A nanobody against a RelE/ParE family toxin from Chitinophagaceae

The surface this binder covers is made of a strand near the target's N-terminus and the helices beside it, with hydrophobic side chains lying among polar and charged ones. The target is a RelE/ParE family toxin of a type II toxin-antitoxin system, and the binder is a 126-residue nanobody. All structures and binding effects described here are computed, and none has been measured.

Target sequence: MAYRLIILKAAADDTTEAYNYYEDIQPGLGDRFLAELLVRFNEISRHPQYYGFIDEQHIIRDVKLKSFPYLVVYEIESEAVVIYSVHCAYRNPDKRIRK

Starting binder: EVQLLESGGGLVQAGDSLRLSCAASGRGFSYYNMGWFRQAPGKEREFVAAISWLDGSTYYADSVKGRFTISRDNAKNTVYLQMNSLKPEDTAIYYCAAQGLLATEISPSPDDYAYWGQGTQVTVSS

This is the structural model for those sequences.
């Protein structure tokens, strides 16, 4: 059974920034980024325990995209998955976990 | 990077119907929550209706419930506002707006919308 998907504002803002970045490079590239990201969101909502933890308390997980150097950081909370951030693995590591 | 253009405004009489359209250009339209706001002279911009990108759920201000219907057509990158049983109080500039990409919470606050059209005038005479 799929978990309810909650995308925090920070993660939505991250996605907008990445989308615009790729569109500035090449029209349509942002669309490809967004399509792959949504596939990952769907995988997380259906199989949230598949991906490993990134924190010492074993609460926060991440998964990387296949074609883009971006990470999706999330937590499982009851019957929902909460997406905290979507950020470039090499540019802004501090954005992986947000308050 | 979404640009919005409203159309369909005009002068009508009380009780008439009118359909507003909002054409979106740019990318990712299917993944924005879309809304309609209105502003009468001398008043602040007020929420009218919104539609979720995620599940198509619709939300309405109390003043328009049962009379207005918001809908979207993702194939045409267009949002509609069907306005029935129009009243003089509905006279305003109507604005189409979009929240940030993938936002999951509909907001009635104009401050939570990232992109705006130029507006289209609706005038309802008695």

Numbering runs sequentially along each chain and follows no antibody scheme. Each candidate carries one substitution and is compared with the template, the best design so far. The first template is the starting binder, which the model cannot place on the target with confidence.

The first candidate changes the binder's Tyr31 to Arg in CDR1, where the tyrosine has no contacts that can be assigned. The change is predicted to hurt binding and is dropped. The pose remains uncertain. A charge may be unwelcome here, but there are no reliable contacts to confirm that.

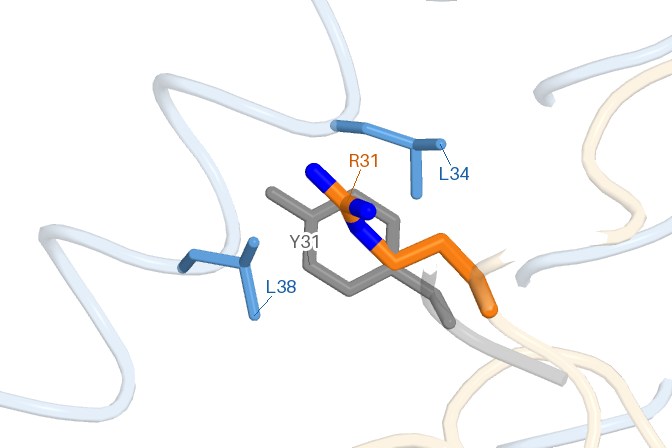
Tyr31 to Arg with target Leu34 and Leu38, showing the old side chain in gray, the new one in orange and target residues in blue. Dashes in these pictures mark polar contacts in a single prediction; the text follows the consensus of the predictions, so the two can differ.

At the same unplaced position, the next substitution is Tyr31 to Val. Introduced into the binder, it conserves the predicted affinity, and the template keeps tyrosine. The complex is still unresolved. Taken with the arginine result, this suggests that losing the ring matters less at this stage than adding a long, charged side chain.

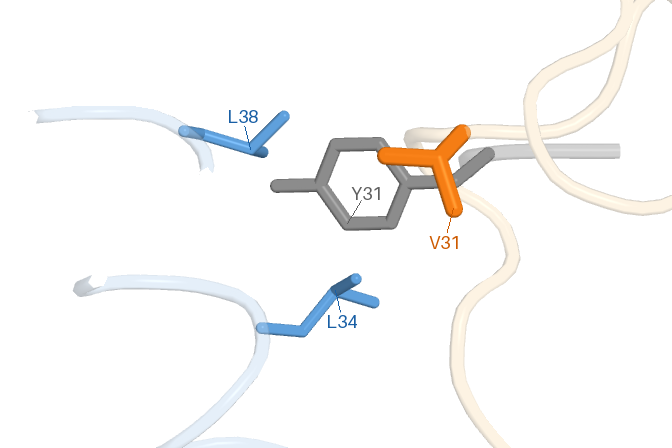
Tyr31 to Val, with target Leu34 and Leu38.

Also in CDR1, Arg27 to Asn replaces a residue with no established partner. The prediction is that this probably leaves the binder holding the target just as tightly, so arginine stays. Neither version has a dependable pose, which limits what the comparison says about this position.

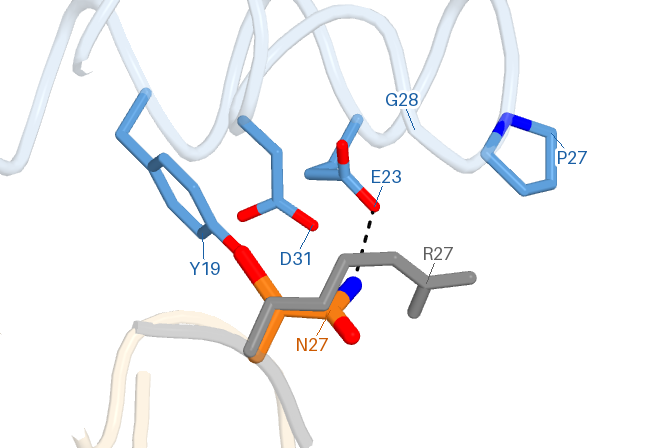
Arg27 to Asn, with target Tyr19, Glu23 and Asp31.

In CDR3, Ala103 to Gln lengthens a side chain that likewise has no assignable contacts. Following the substitution, the modelled complex shows improved binding, and this candidate becomes the template. The binder now has a defined pose, with Gln103 resting against target Lys9. Glutamine's greater reach may give the loop a foothold that alanine cannot provide.

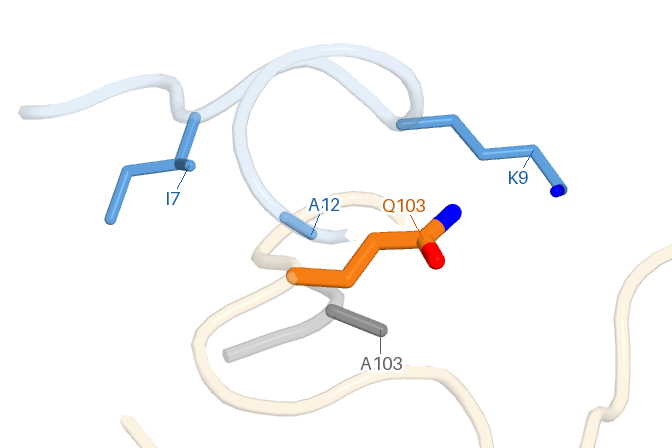
Ala103 to Gln, with target Ile7, Lys9 and Ala12.

Trp53 to Phe shrinks a CDR2 ring that only grazes target Ile7. My expectation from the model is that this weakens binding, and tryptophan is retained. The variant no longer docks convincingly. So light a contact does not explain the loss well, though the larger ring may fill space or support the neighboring loops.

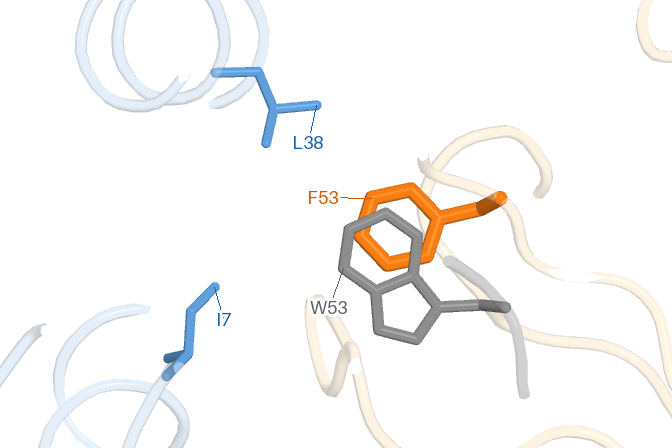
Trp53 to Phe, with target Ile7 and Leu38.

The next change is Thr104 to Val, at a CDR3 residue that packs against target Ile7 and hydrogen-bonds to its backbone. The predicted hold on the target is much looser, and the candidate is set aside. No reliable pose survives. Valine is close to threonine in shape but has a methyl in place of the hydroxyl, so the likely cause is the loss of hydrogen bonding to the target strand.

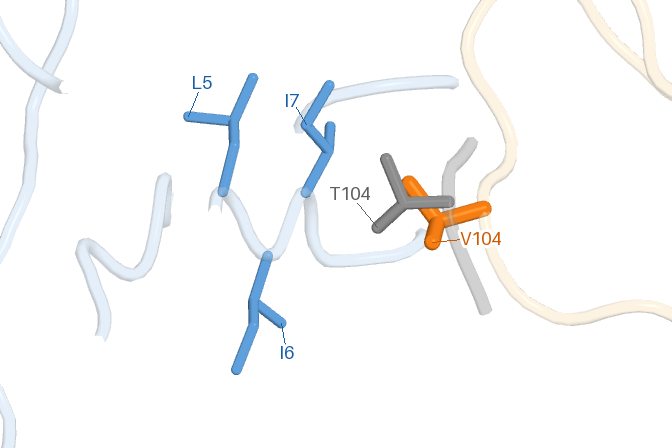
Thr104 to Val, with target Leu5, Ile6 and Ile7.

Gly28 to Leu adds a side chain at a CDR1 position with no consistent target contact. The change helps binding in the model and is carried forward with Gln103. Leu28 lies against target Tyr19 and Leu34, while the binder's Leu101 gives up its packing on Tyr19. The gain plausibly comes from covering a hydrophobic patch on the helices that glycine could not reach.

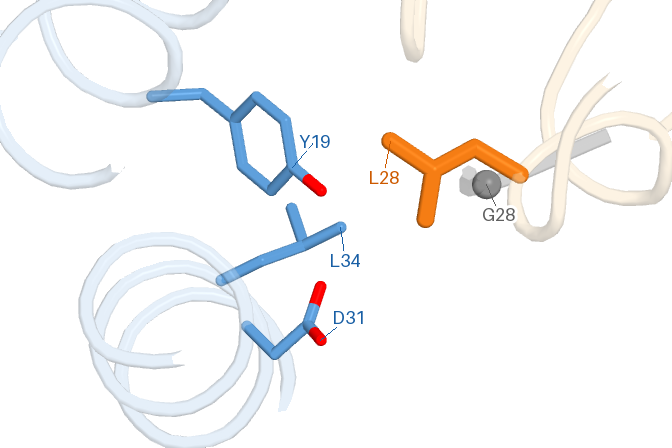
Gly28 to Leu, with target Tyr19, Asp31 and Leu34.

In CDR3, Leu101 now only brushes target Ala12, Thr15 and Thr16, and the candidate changes Leu101 to Asp. This gives a severely compromised computed affinity, so leucine stays. The binder cannot be placed with confidence. Even a lightly touching residue may be shielded from water, and a carboxylate against these small, uncharged helix residues would have no opposite charge to pair with.

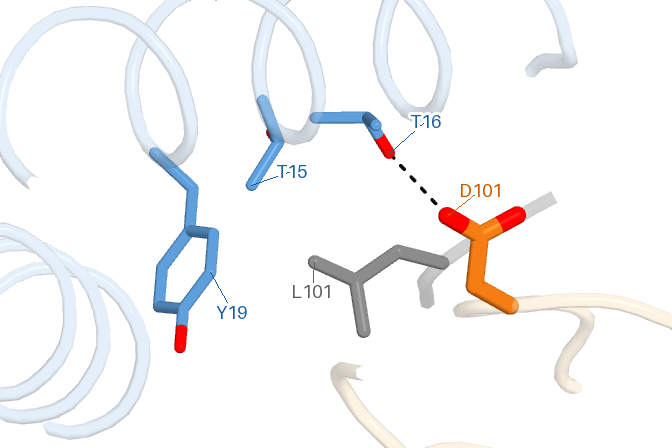
Leu101 to Asp, with target Thr15, Thr16 and Tyr19.

Gln103 to Gly removes the side chain that packs against target Lys9 and Ala12. By the prediction, this probably leaves the binder holding on far less tightly, and Gln103 is kept. Glycine makes no lasting contact. Elsewhere, the binder's Glu105 comes away from target Ile6 and its Leu54 settles on target Leu5. Alanine also does worse than glutamine, so reach seems to count, and glycine may loosen the loop as well.

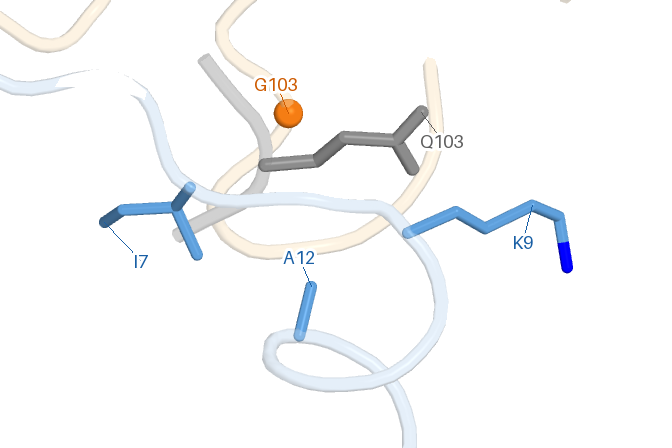
Gln103 to Gly, with target Ile7, Lys9 and Ala12.

Thr104 to Arg alters the residue that packs on target Ile7 and hydrogen-bonds to its backbone, in part through its own backbone. Following this substitution, the complex shows greatly impaired predicted binding, and the template is unchanged. The pose becomes uncertain. Arginine can donate hydrogen bonds but is probably too long to sit against the strand. Together with the valine result, this points to a need for both compact size and a hydroxyl.

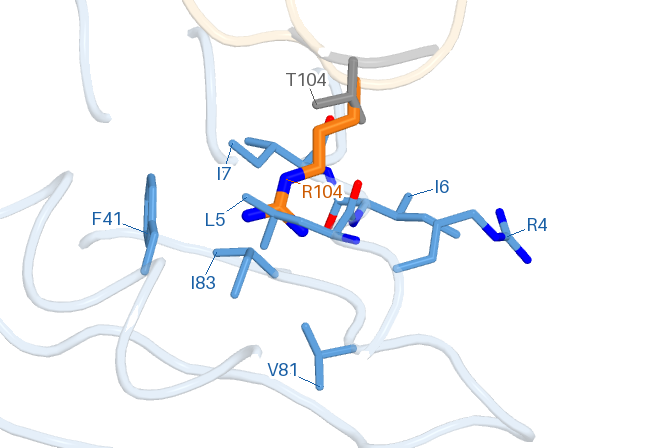
Thr104 to Arg laid onto the template's pose, with target Arg4 through Ile7, Phe41, Val81 and Ile83.

In CDR2, Leu54 to Ile reshapes a side chain that just reaches target Leu5. I expect from the calculation that binding is essentially unchanged, and Leu54 remains. Isoleucine does pack against Leu5, but the closer contact brings no clear benefit. This position appears to accept either branching pattern.

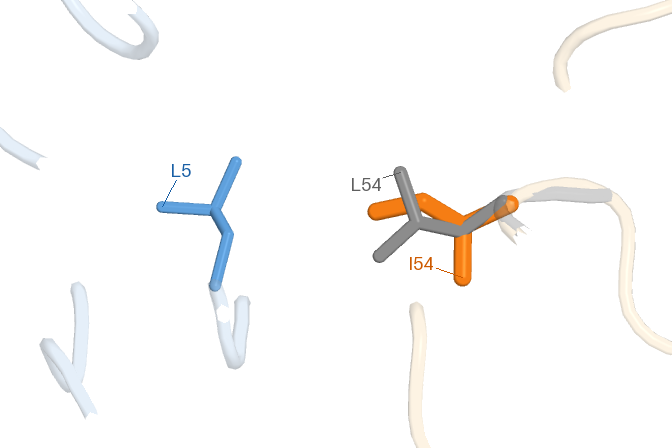
Leu54 to Ile, with target Leu5.

The next change is Leu102 to His, where the CDR3 leucine nestles against target Thr15, Leu34 and Leu38. The computed grip is much looser, and the substitution is discarded. The model finds no convincing placement. A flat, polar imidazole is probably a poor substitute for an aliphatic side chain in this largely nonpolar space between helices.

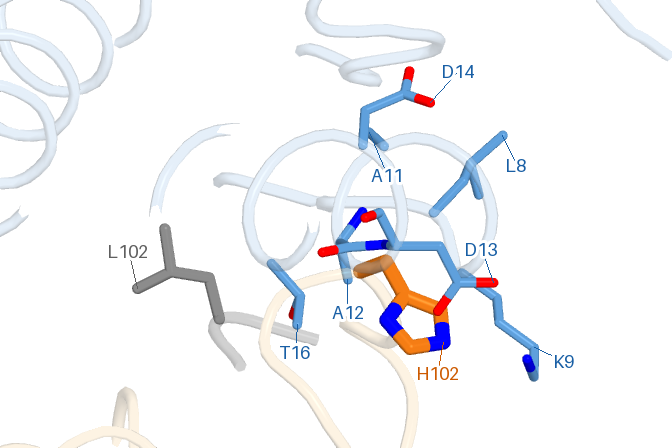
Leu102 to His laid onto the template's pose, with target Lys9, Ala12, Asp13 and Thr16.

Leu101 to Lys puts a positive charge at the position that skims target Ala12, Thr15 and Thr16. The change is predicted to hurt binding badly and is not adopted. As with aspartate, the pose is lost. Since both signs of charge do poorly, the problem is more likely the cost of shielding a charge from water than repulsion from a particular target residue.

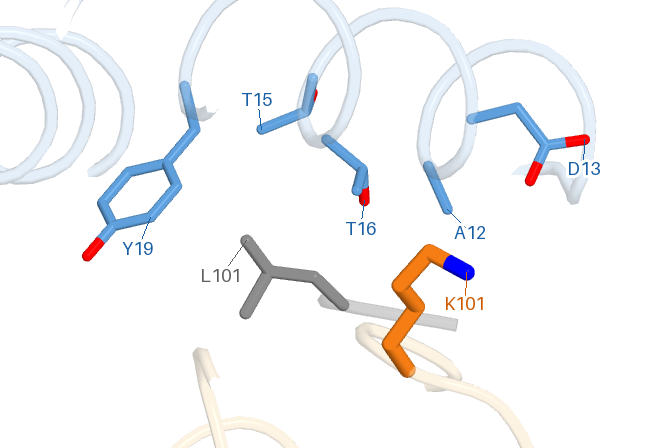
Leu101 to Lys, with target Ala12, Asp13, Thr15, Thr16 and Tyr19.

Leu102 to Arg again replaces the leucine that meets target Thr15, Leu34 and Leu38. Introduced into the binder, it sharply lowers the modelled affinity, so Leu102 is retained. No trustworthy complex forms in the model. Histidine and arginine both bring polar groups to the target's leucines, which supports reading this position as a hydrophobic anchor.

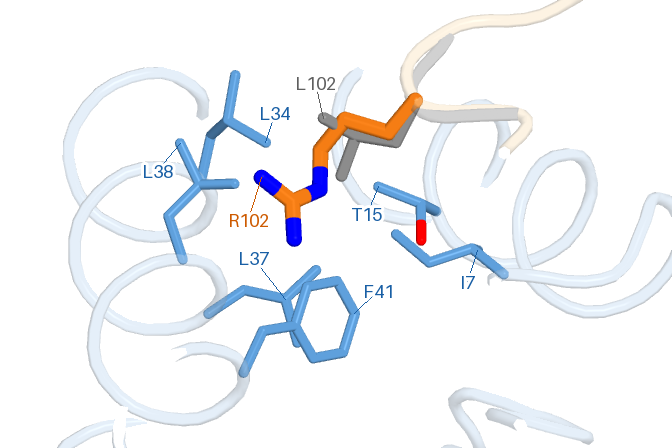
Leu102 to Arg laid onto the template's pose, with target Ile7, Thr15, Leu34, Leu38 and Phe41.

Further along CDR3, Glu105 to Met removes the charge from a residue lying against target Ile6. The binder is predicted to hold the target about as tightly as before, and the template keeps glutamate. Methionine preserves the Ile6 contact, while the binder's Gln103 loses its packing on target Lys9. The Ile6 contact probably needs only the aliphatic stretch that both side chains offer.

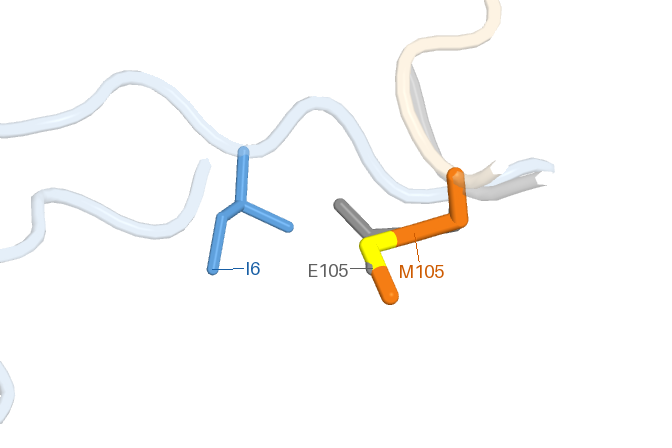
Glu105 to Met, with target Ile6.

In the present template, the binder's Arg27 forms a salt bridge with target Asp31, and the candidate changes Arg27 to Leu. Following this, the modelled complex shows impaired binding, so arginine stays. Leucine finds no stable contact, and the lost ion pair is the likely cost. The neutral result for asparagine is compatible with this, since it comes from a binder with no defined pose or identifiable salt bridge.

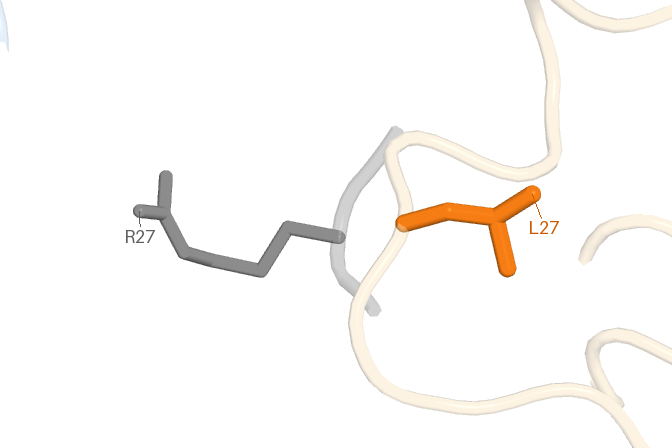
Arg27 to Leu, with the template laid onto the variant's pose and no target residue near enough to draw.

Leu101 to Val shortens the side chain that lightly touches target Ala12, Thr15 and Thr16. My reading of the prediction is that this strengthens binding, and the candidate becomes the template. Valine itself only grazes Ala12 and Thr16, and the larger differences lie elsewhere. The binder's Arg27 trades target Asp31 for a salt bridge with Asp24, hydrogen-bonds to Asn20 and packs on Tyr19, while its Leu28 and Leu102 both leave target Leu34. A smaller residue that stays nonpolar, unlike aspartate or lysine, may let the loops settle more favorably along the helix.

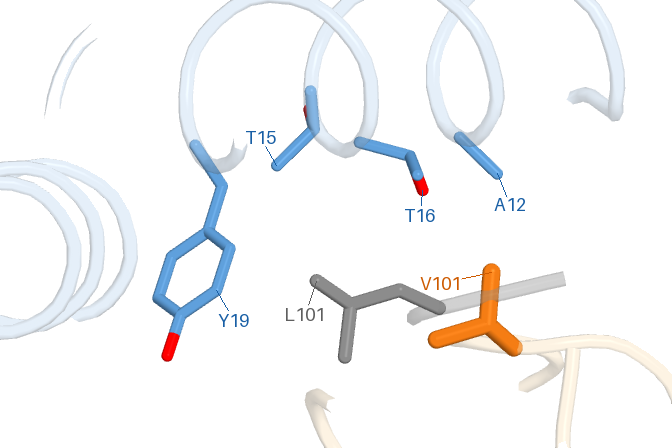
Leu101 to Val, with target Ala12, Thr15, Thr16 and Tyr19.

The best design overall combines Ala103 to Gln, Gly28 to Leu and Leu101 to Val. It has a confidently modelled interface and is predicted to bind far better than the starting binder.

Final binder: EVQLLESGGGLVQAGDSLRLSCAASGRLFSYYNMGWFRQAPGKEREFVAAISWLDGSTYYADSVKGRFTISRDNAKNTVYLQMNSLKPEDTAIYYCAAQGVLQTEISPSPDDYAYWGQGTQVTVSS

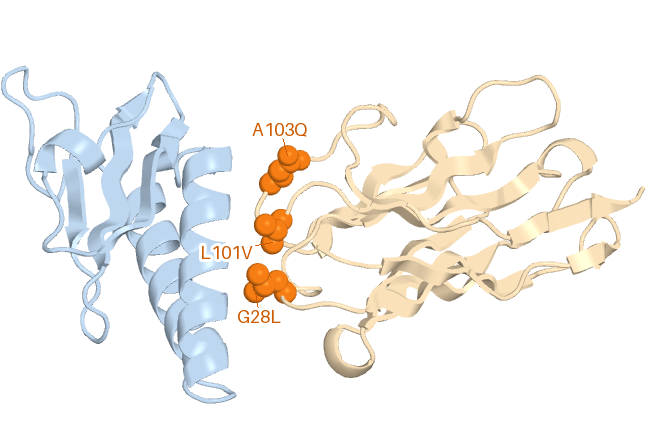
The whole final complex, with the target in pale blue, the binder in pale orange and side chains that differ from the start as orange spheres.

The predictions favor a binder that grips both the strand and the helices through CDR3. In the final model, binder Leu102 packs against target Ile7, Ala12 and Thr15, and this position appears to need a hydrophobic side chain. Binder Thr104 supplies a compact, hydroxyl-bearing residue at the strand, now hydrogen-bonding to the backbone of target Leu5 and packing on Leu5 and Ile7. Position 101 does best small and nonpolar, and position 103 with glutamine, although neither is among the main final contacts.

Around this core, the models favor leucine at binder position 28 against target Thr16 and Tyr19, and arginine at 27 to reach target Asn20 and Asp24. Binder Tyr31 covers target Leu34 and Leu38, and Trp53 also meets Leu38. Binder Glu105 pairs with target Arg4, though an earlier template tolerates methionine there, just as it tolerates isoleucine at 54.

The predictions weigh most heavily against either charge at binder position 101, histidine or arginine at 102, glycine at 103, and losing the hydroxyl or adding a long side chain at 104. Arginine at 31, leucine at 27 and the smaller phenylalanine ring at 53 are also disfavored.